The target is a bacterial protein containing an ABM (antibiotic biosynthesis monooxygenase) domain, and the binder is a nanobody.

Target sequence: MSQTHTVMVILESKSGKEDELKEALVRIAECSRQEDSCIEYRLYQDTGTPSQFGLYEKWKSKELHQEQFSKPYIVEFAKQAEALLAKPYLGVFGEEVSCTKGGTV

Starting nanobody: QVQLVESGGGLVQAGGSLRLSCVVSGSISSDNLYGWYRQAPGKQRELVAAIYSGGRTKYVDSVKGRFTISKDNAKKTVYLQMNSLKPEDTADYFCNLVKLRGYRIWVWGQGTQVTVSS

Predicted structure:
Amino acid sequence: MSQTHTVMVILESKSGKEDELKEALVRIAECSRQEDSCIEYRLYQDTGTPSQFGLYEKWKSKELHQEQFSKPYIVEFAKQAEALLAKPYLGVFGEEVSCTKGGTV
Amino acid sequence: QVQLVESGGGLVQAGGSLRLSCVVSGSISSDNLYGWYRQAPGKQRELVAAIYSGGRTKYVDSVKGRFTISKDNAKKTVYLQMNSLKPEDTADYFCNLVKLRGYRIWVWGQGTQVTVSS
Repeated sequence: MSQTHTVMVILESKSGKEDELKEALVRIAECSRQEDSCIEYRLYQDTGTPSQFGLYEKWKSKELHQEQFSKPYIVEFAKQAEALLAKPYLGVFGEEVSCTKGGTV
Repeated sequence: QVQLVESGGGLVQAGGSLRLSCVVSGSISSDNLYGWYRQAPGKQRELVAAIYSGGRTKYVDSVKGRFTISKDNAKKTVYLQMNSLKPEDTADYFCNLVKLRGYRIWVWGQGTQVTVSS
């Protein structure tokens, strides 16, 4: 198995589209979690700024994460995104940089 | 700004071949996904082929063994070689680029028409 691939995403809805974006992202999370290639897919809404959302994703590989973006449910979201998002959303490919020598804690 | 320009479409007899080209202009990061999609009148746009940053490819079942996606990084061009064409392949063909790192961008070309006559 290739090295696992961590992705962090920040999204912001247009004013008045918070619930609509939330529903769309919940559907994405449900579909993503059913993918064999997806290890973890977590969706968060900012507690003080309801228009702002975060995703934490873990995939079996970088290539398998890329393959998600050819899937119909992602292509459909991309069409919705113009109407829902205030701006292009941000994707970060993460490497954990906070660790201690010899252990996890 | 990133732009995609398709060419190479046209009218062709069943059993024939065409090569579509998609020239990428502008500057963008190395973690790109490229694809060819097609749309017949009254139908939804569907994936035909994709090529990922690591070189792996995927195809819809109806074109496997007949179509080949490739890219030439030096020319910033993505190709779709279409062999053994069938009337069912008649559609508008669209090049697609997805930038996944940083601000995510979906870019589509204007399309190039492929018509396969019997």

The site combines a helical stretch of the target, from Lys62 to Ala78, with loop residues Pro88 and Tyr89 and strand residues Leu90 and Phe93. Numbering is sequential along each chain, with no antibody scheme, and every edit is in the nanobody. All structures and outcomes here are computed, so each statement about binding is a prediction from a modeled interface. Each mutant is built on and compared with the template, the best design so far.

The first mutant combines Asp31→Tyr in CDR1 with Gly54→Arg in CDR2. Asp31 forms a salt bridge with the target's Lys62 and touches Phe93, while Gly54 only grazes Gln66. Predicted binding is about the same, and the template stays. Tyr31 lies against Lys62, Gln66 and Phe93 and hydrogen-bonds to Gln66, perhaps making up for the salt bridge. Arg54 hardly reaches Glu63.

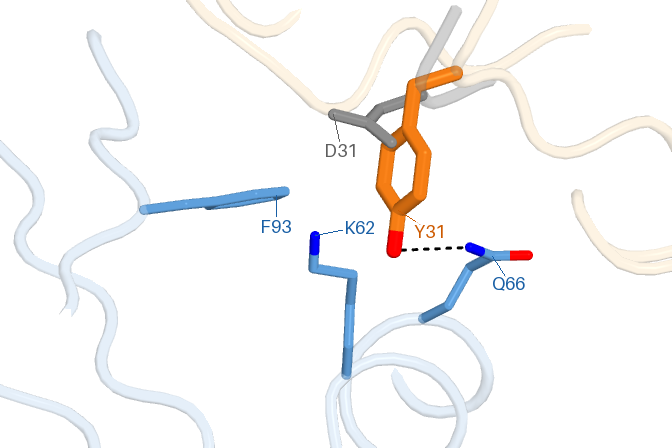
Asp31→Tyr beside Lys62, Gln66 and Phe93, with the old side chain gray, the new one orange and target residues blue. Dashes in these pictures mark polar contacts in a single prediction; some don't hold up in repeat predictions, and the text doesn't count them.

Next come Leu33→Met in CDR1 and Ser53→Tyr in CDR2. Leu33 rests on the target's Phe69, and Ser53 hydrogen-bonds to Gln66 through both backbone and side chain. This mutant is expected to be a comparable binder and is set aside. Met33 keeps the Phe69 contact. Tyr53 retains the backbone bond but trades the other for packing against Lys62, apparently an even exchange.

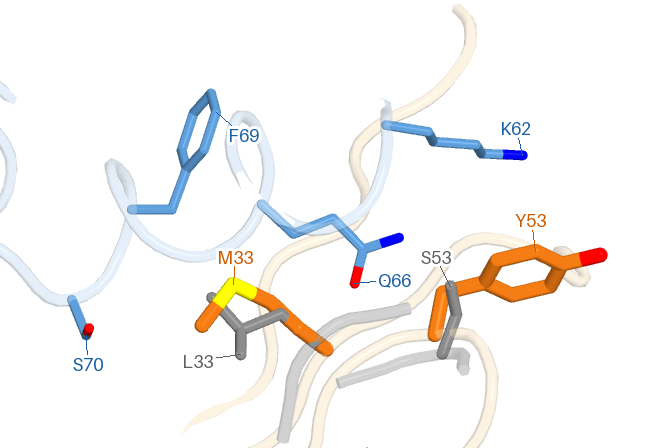
Leu33→Met and Ser53→Tyr with the target's Lys62, Gln66, Phe69 and Ser70.

Leu100→Ile alters a CDR3 residue that sits against the target's Gln66, Phe69 and Phe93. The result is expected to be a stronger binder and becomes the template. Ile100 keeps the same partners, but its surroundings shift: the nanobody's Leu33 reaches Gln66, Leu47 meets Ser70 and Trp106 hydrogen-bonds to Tyr89, while Asp31 loses its salt bridge. Branching closer to the backbone may seat the loop a little differently.

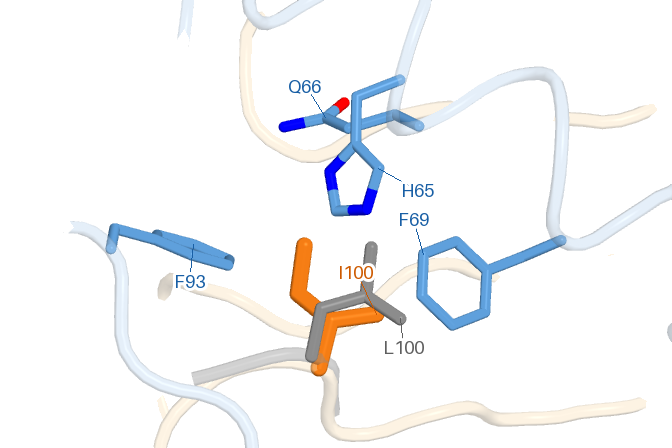
Leu100→Ile among the target's His65, Gln66, Phe69 and Phe93.

Leu33→Ile is paired with Arg101→Ser in CDR3. Leu33 now touches the target's Gln66 and Phe69, and Arg101 lies on Phe93, its positive charge close to that of Lys62. Expected binding hardly moves, so neither edit is kept. Ile33 preserves leucine's contacts and Ser101 still touches Phe93. Removing the like charge brings no evident gain in this pairing.

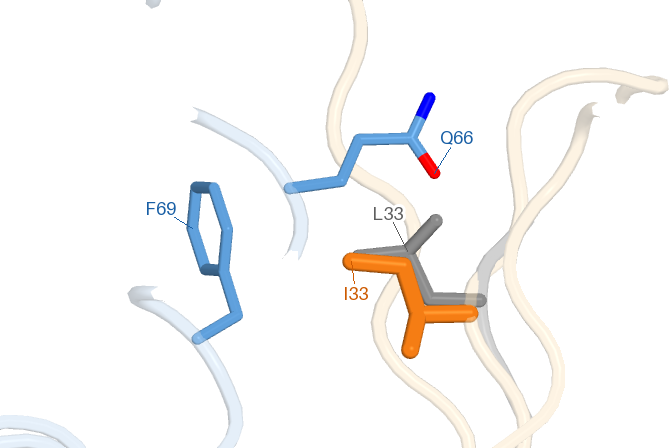
Leu33→Ile next to the target's Gln66 and Phe69.

Trp106→Met replaces a CDR3 ring that covers the target's Phe69, Ile74 and Ala78 and hydrogen-bonds to Tyr89. The mutant is expected to bind about as well as the template, which stays. Met106 settles against Val75 and Ala78, suggesting that a flexible hydrophobic chain can serve this greasy patch without the hydrogen bond.

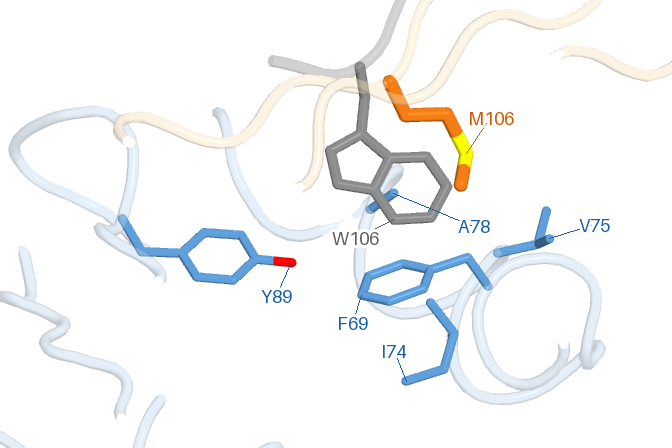
Trp106→Met with the target's Phe69, Ile74, Val75, Ala78 and Tyr89.

Two CDR3 arginines change together in Arg101→Tyr and Arg104→Phe. Arg101 touches the target's Phe93 near Lys62, while Arg104 lies against Phe69 and Tyr89 and makes a backbone-to-backbone hydrogen bond with Tyr89. A stronger binder is expected, and both edits enter the template. Tyr101 contacts Lys62 and Phe93 and hydrogen-bonds to Lys62 and Gln66, replacing a likely repulsion with polar partnerships. Phe104 keeps arginine's contacts and plausibly suits its aromatic neighbors better. This mutant alone cannot divide the credit.

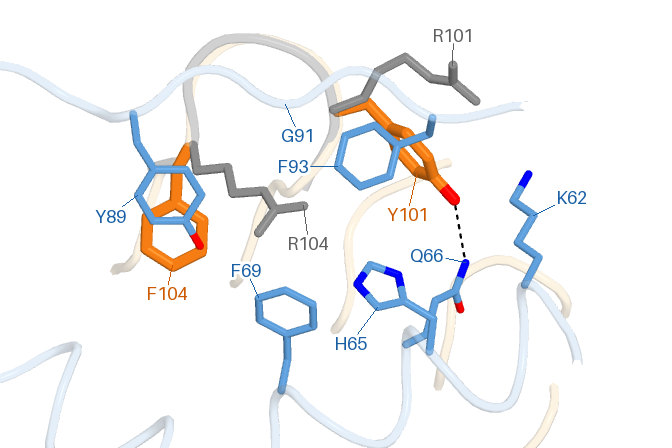
Arg101→Tyr and Arg104→Phe near the target's Lys62, Gln66, Phe69, Tyr89 and Phe93.

Leu33→Tyr puts a ring where leucine meets the target's Gln66 and Phe69. This is expected to be a much weaker binder and is dropped. Tyr33 touches Phe69 but loses Gln66. Since methionine and isoleucine were tolerated in earlier pairs, the likely problem is a ring too bulky and rigid for the space.

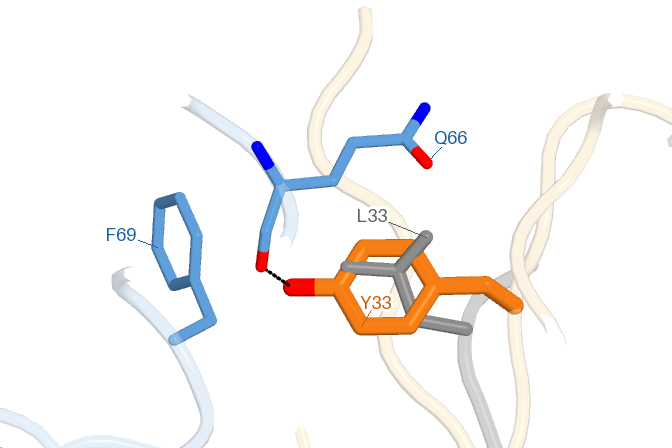
Leu33→Tyr against the target's Gln66 and Phe69.

Tyr103→Glu accompanies Phe104→Arg in CDR3. Tyr103 rests on the target's Pro88 and Leu90, and Phe104 on Phe69 and Tyr89. The prediction is for a weaker binder, leaving the template as it is. Glu103 reaches only Pro88, while Arg104 keeps the same partners and the backbone bond. Both edits put charge on a largely nonpolar surface, and either could be responsible.

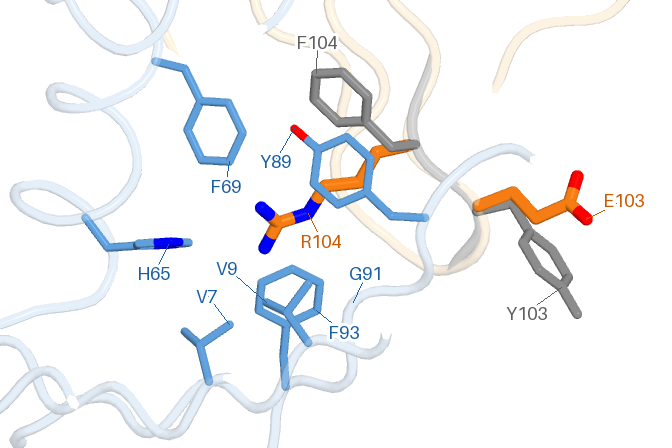
Tyr103→Glu and Phe104→Arg, with target residues including His65, Phe69, Tyr89 and Phe93.

The next mutant carries Ser53→Thr, Lys99→Arg and Tyr103→Pro. Ser53 hydrogen-bonds to the target's Gln66, Lys99 in CDR3 has no steady partner, and Tyr103 touches Pro88 and Leu90. It is expected to be a stronger binder, so all three go into the template. Thr53 keeps serine's bonds and adds packing against Gln66, and Arg99 still makes no lasting contact. Pro103 touches Leu90 and may stiffen the loop, though the nanobody's Gly102 loses its backbone bond to the target's Gly91. Their separate contributions are unknown.

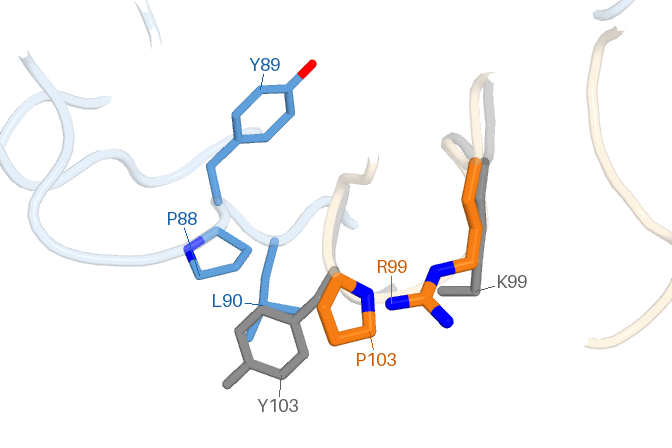
Tyr103→Pro and Lys99→Arg with the target's Pro88, Tyr89 and Leu90.

Arg56→Ser in CDR2 comes with Tyr101→Gly. Arg56 lies along the target's Glu63 and forms a salt bridge with Glu67, while Tyr101 contacts Lys62 and Phe93 and hydrogen-bonds to Gln66. Binding is expected to be far weaker, and both are discarded. Ser56 hydrogen-bonds to Glu63 but loses the salt bridge, and Gly101 scarcely brushes Phe93. Removing two long side chains probably costs more than small residues can repay.

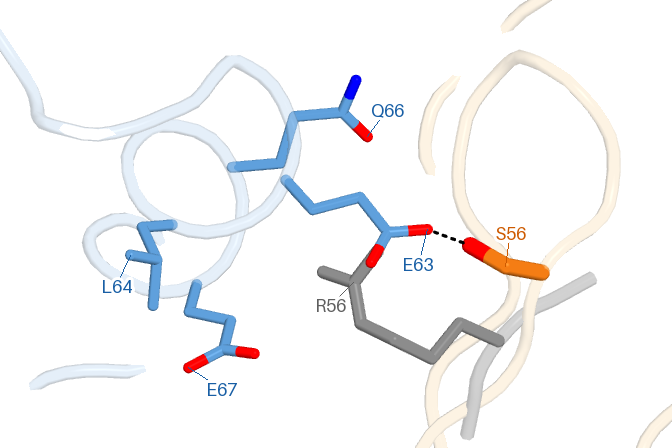
Arg56→Ser beside the target's Glu63, Leu64, Gln66 and Glu67.

Tyr101→Phe removes only the hydroxyl from the residue that meets the target's Lys62, Gln66 and Phe93. The mutant is expected to be a much weaker binder and is not kept. Phe101 stays on Phe93 but loses both the Gln66 hydrogen bond and the Lys62 contact. In this template, the hydroxyl appears to tie the ring to the polar end of the helix.

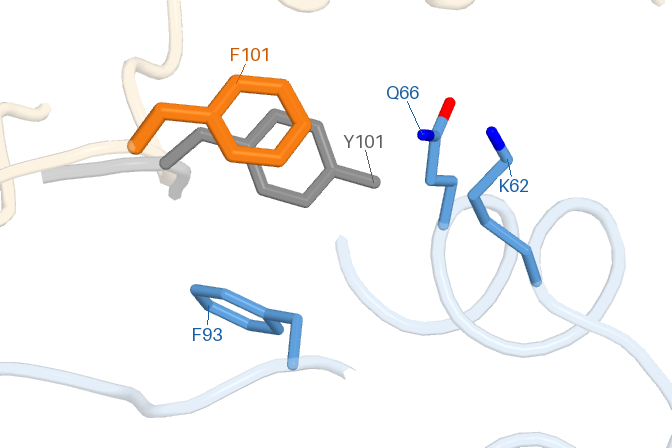
Tyr101→Phe with the target's Lys62, Gln66 and Phe93.

Thr53→Ser, Arg56→Ser and Val98→Ala each trim a side chain. Thr53 bonds to and leans on the target's Gln66, Arg56 engages Glu63 and Glu67, and Val98 in CDR3 just grazes Phe69. A far weaker binder is expected, so the template holds. Ser53 keeps its hydrogen bonds without the packing, Ser56 barely reaches Glu63, and Ala98 has no steady partner. The lost salt bridge is a plausible cause, though it is not isolated.

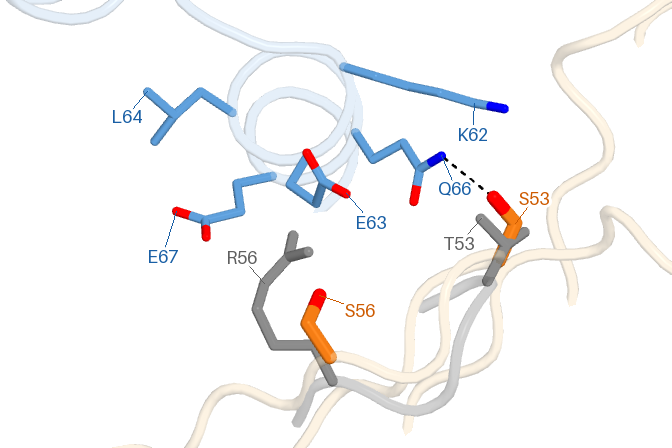
Thr53→Ser and Arg56→Ser near the target's Lys62, Glu63, Gln66 and Glu67.

Ile100→Asn and Pro103→Ser alter the CDR3 residues now resting on the target's Phe69 and Leu90, respectively. This mutant is expected to be a weaker binder and is set aside. Asn100 still meets Phe69, but Ser103 only skims Pro88, Tyr89 and Leu90, and the nanobody's Tyr101 loses Lys62 and Gln66. A more polar, looser loop may hold that tyrosine less well.

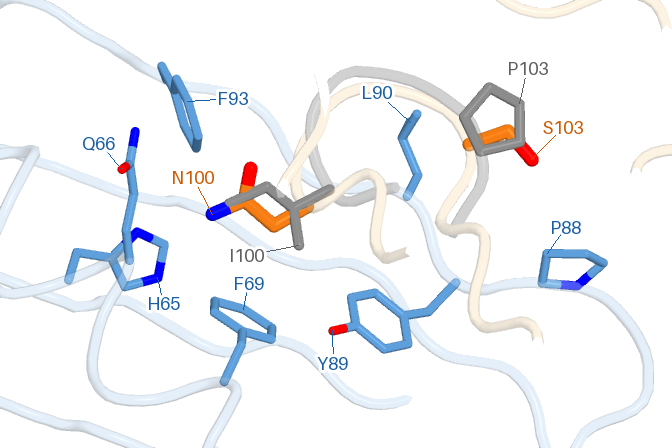
Ile100→Asn and Pro103→Ser, with target residues including Phe69, Pro88, Tyr89 and Leu90.

Ile100→Leu restores the starting residue where isoleucine touches the target's Phe69. Expected binding is essentially unchanged, and the template keeps isoleucine. Leu100 contacts His65, Phe69 and Phe93. Isoleucine's earlier advantage seems to depend on the surrounding loop, which has since changed.

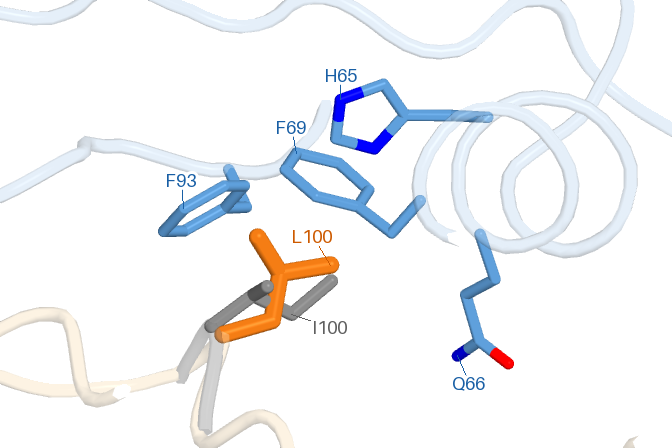
Ile100→Leu among the target's His65, Gln66, Phe69 and Phe93.

Val98→Leu enlarges a residue that lightly brushes the target's Phe69. The prediction is for a much weaker binder, and valine stays. Leu98 does sit against Phe69, but the nanobody's Leu33 loses that ring, Tyr52 loses its hydrogen bond to Ser70 and Pro103 leaves Leu90. Despite new contacts elsewhere, such as framework Tyr37 with Ser70, the extra bulk probably pushes the interface out of register.

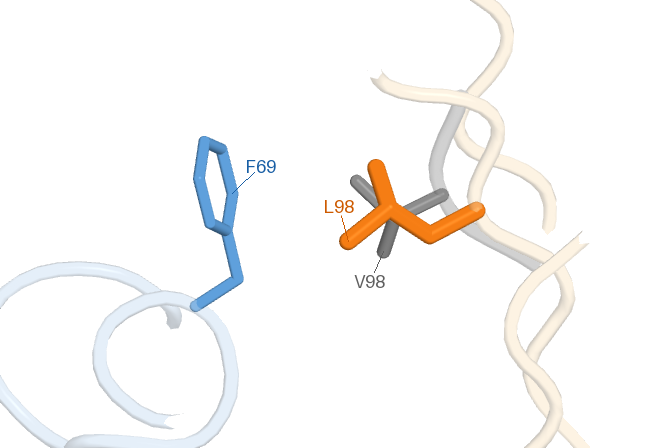
Val98→Leu next to the target's Phe69.

Leu33→Lys, Arg56→Gly and Gly102→Leu span all three CDRs. Leu33 touches the target's Gln66 and Phe69, Arg56 engages Glu63 and Glu67, and Gly102 sits lightly by Tyr89 and Leu90. The combination is expected to be a far weaker binder and is dropped. No reliable bound arrangement emerges, so new contacts cannot be read. A charge beside Phe69, a missing salt bridge and a less flexible loop could each contribute.

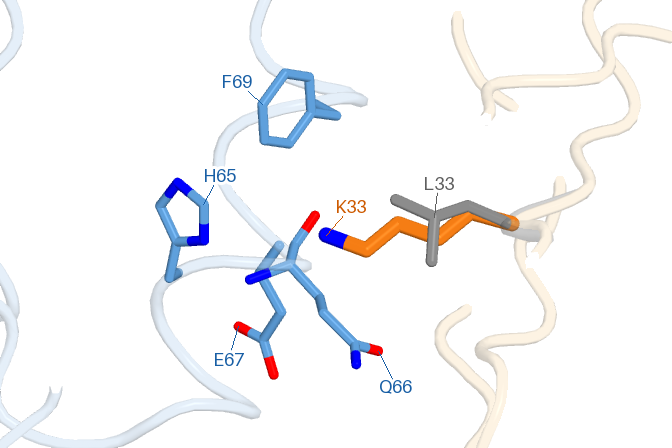
Leu33→Lys overlaid on the template's pose, with the target's His65, Gln66, Glu67 and Phe69.

Tyr52→Glu and Arg56→Tyr both fall in CDR2. Tyr52 lies against the target's Gln66 and Glu67 and hydrogen-bonds to Ser70, while Arg56 meets Glu63 and pairs with Glu67. Here a much weaker binder is expected, and the template stands. The mutant cannot be placed on the target with confidence. Adding a negative charge and removing a positive one beside two target glutamates is a likely reason.

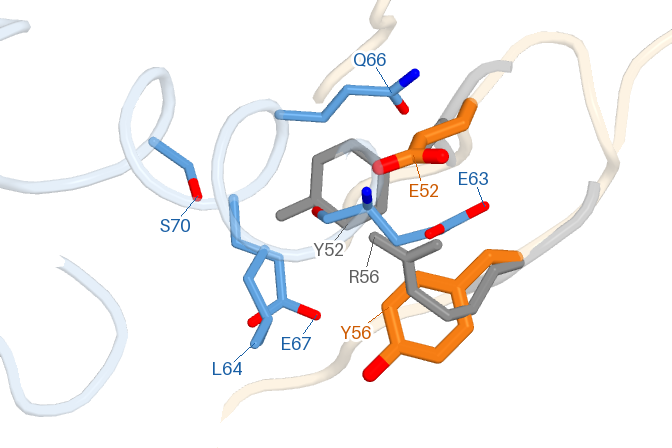
Tyr52→Glu and Arg56→Tyr overlaid on the template's pose, with the target's Glu63, Gln66, Glu67 and Ser70.

Tyr101→Met, Pro103→Val and Trp106→Leu change CDR3. Tyr101 contacts the target's Lys62, Gln66 and Phe93, Pro103 touches Leu90, and Trp106 covers Ile74, Val75 and Ala78. Expected binding falls sharply, and none is kept. Met101 retains only Phe93, Val103 shifts to Pro88, and Leu106 reaches only Ala78. Losing the tyrosine hydroxyl might suffice, although thinner coverage of the hydrophobic patch may add to it.

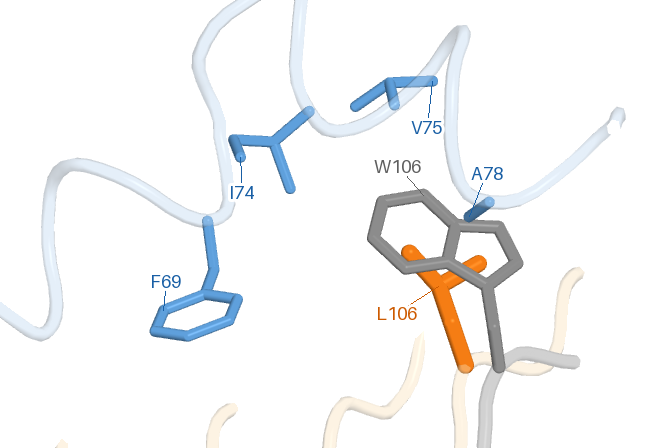
Trp106→Leu with the target's Phe69, Ile74, Val75 and Ala78.

Ile100→Arg is combined with Tyr101→Phe. Ile100 rests on the target's Phe69, and Tyr101 spans Lys62, Gln66 and Phe93. This mutant is expected to be a much weaker binder and is discarded. Arg100 hydrogen-bonds to His65 and touches Phe69 and Phe93, while Phe101 lies on Gly91 and Phe93, without Lys62 or Gln66. Phenylalanine alone was already costly here, and arginine's new contacts do not rescue it.

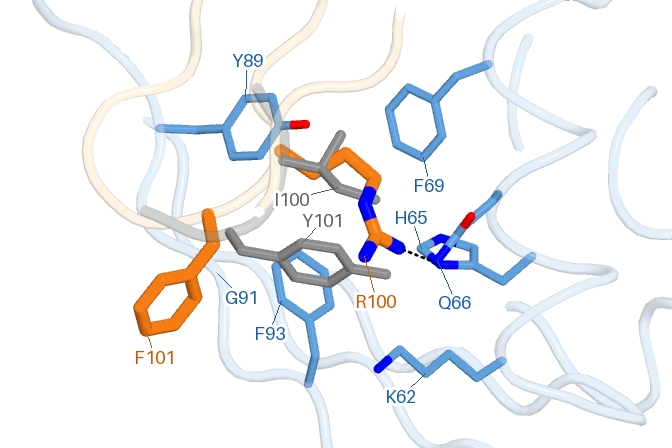
Ile100→Arg and Tyr101→Phe near the target's Lys62, His65, Gln66, Phe69, Gly91 and Phe93.

The best design overall is therefore the template carrying Ser53→Thr, Lys99→Arg, Leu100→Ile, Arg101→Tyr, Tyr103→Pro and Arg104→Phe. It is expected to be a far stronger binder than the starting nanobody, and its interface is modeled with confidence.

Final nanobody: QVQLVESGGGLVQAGGSLRLSCVVSGSISSDNLYGWYRQAPGKQRELVAAIYTGGRTKYVDSVKGRFTISKDNAKKTVYLQMNSLKPEDTADYFCNLVRIYGPFIWVWGQGTQVTVSS

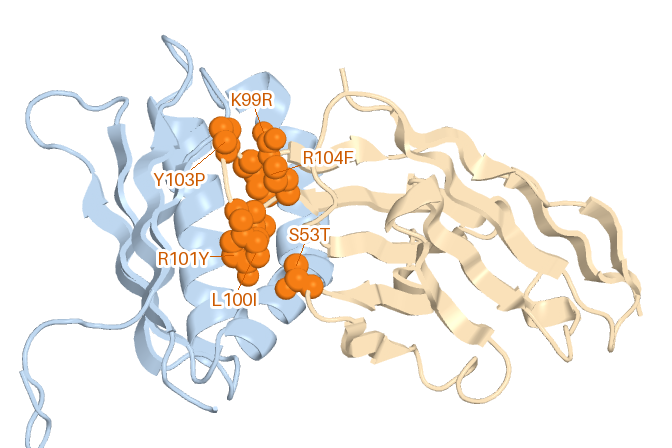
The final complex, with the target pale blue, the nanobody pale orange and side chains that differ from the start as orange spheres.

Against the polar part of this target's helix, the predictions favor matched hydrogen bonds and charges. The clearest case is the nanobody's Tyr101, with its ring on the target's Phe93 and its hydroxyl toward Gln66. In CDR2, Thr53 also bonds to Gln66, Tyr52 bonds to Ser70, and Arg56 and Lys58 pair with Glu67. Every mutant lacking Arg56 is predicted to be much weaker, though each carries other edits too.

Around the target's Phe69, the predictions favor hydrophobic side chains of the right size: a medium aliphatic residue at nanobody position 33, valine at 98, isoleucine or leucine at 100, and phenylalanine at 104, whose backbone bonds to Tyr89. Pro103 fits against the target's Leu90. Tryptophan at 106, or methionine in an earlier template, suits the patch around Val75 and Ala78, while framework Tyr37 and Leu47 add contacts with Val75 and Ser70. The predictions argue against a ring at 33, extra bulk at 98 and losing the hydroxyl at 101. Less directly, they disfavor acidic residues facing the target's glutamates and polar or charged ones on its nonpolar surface.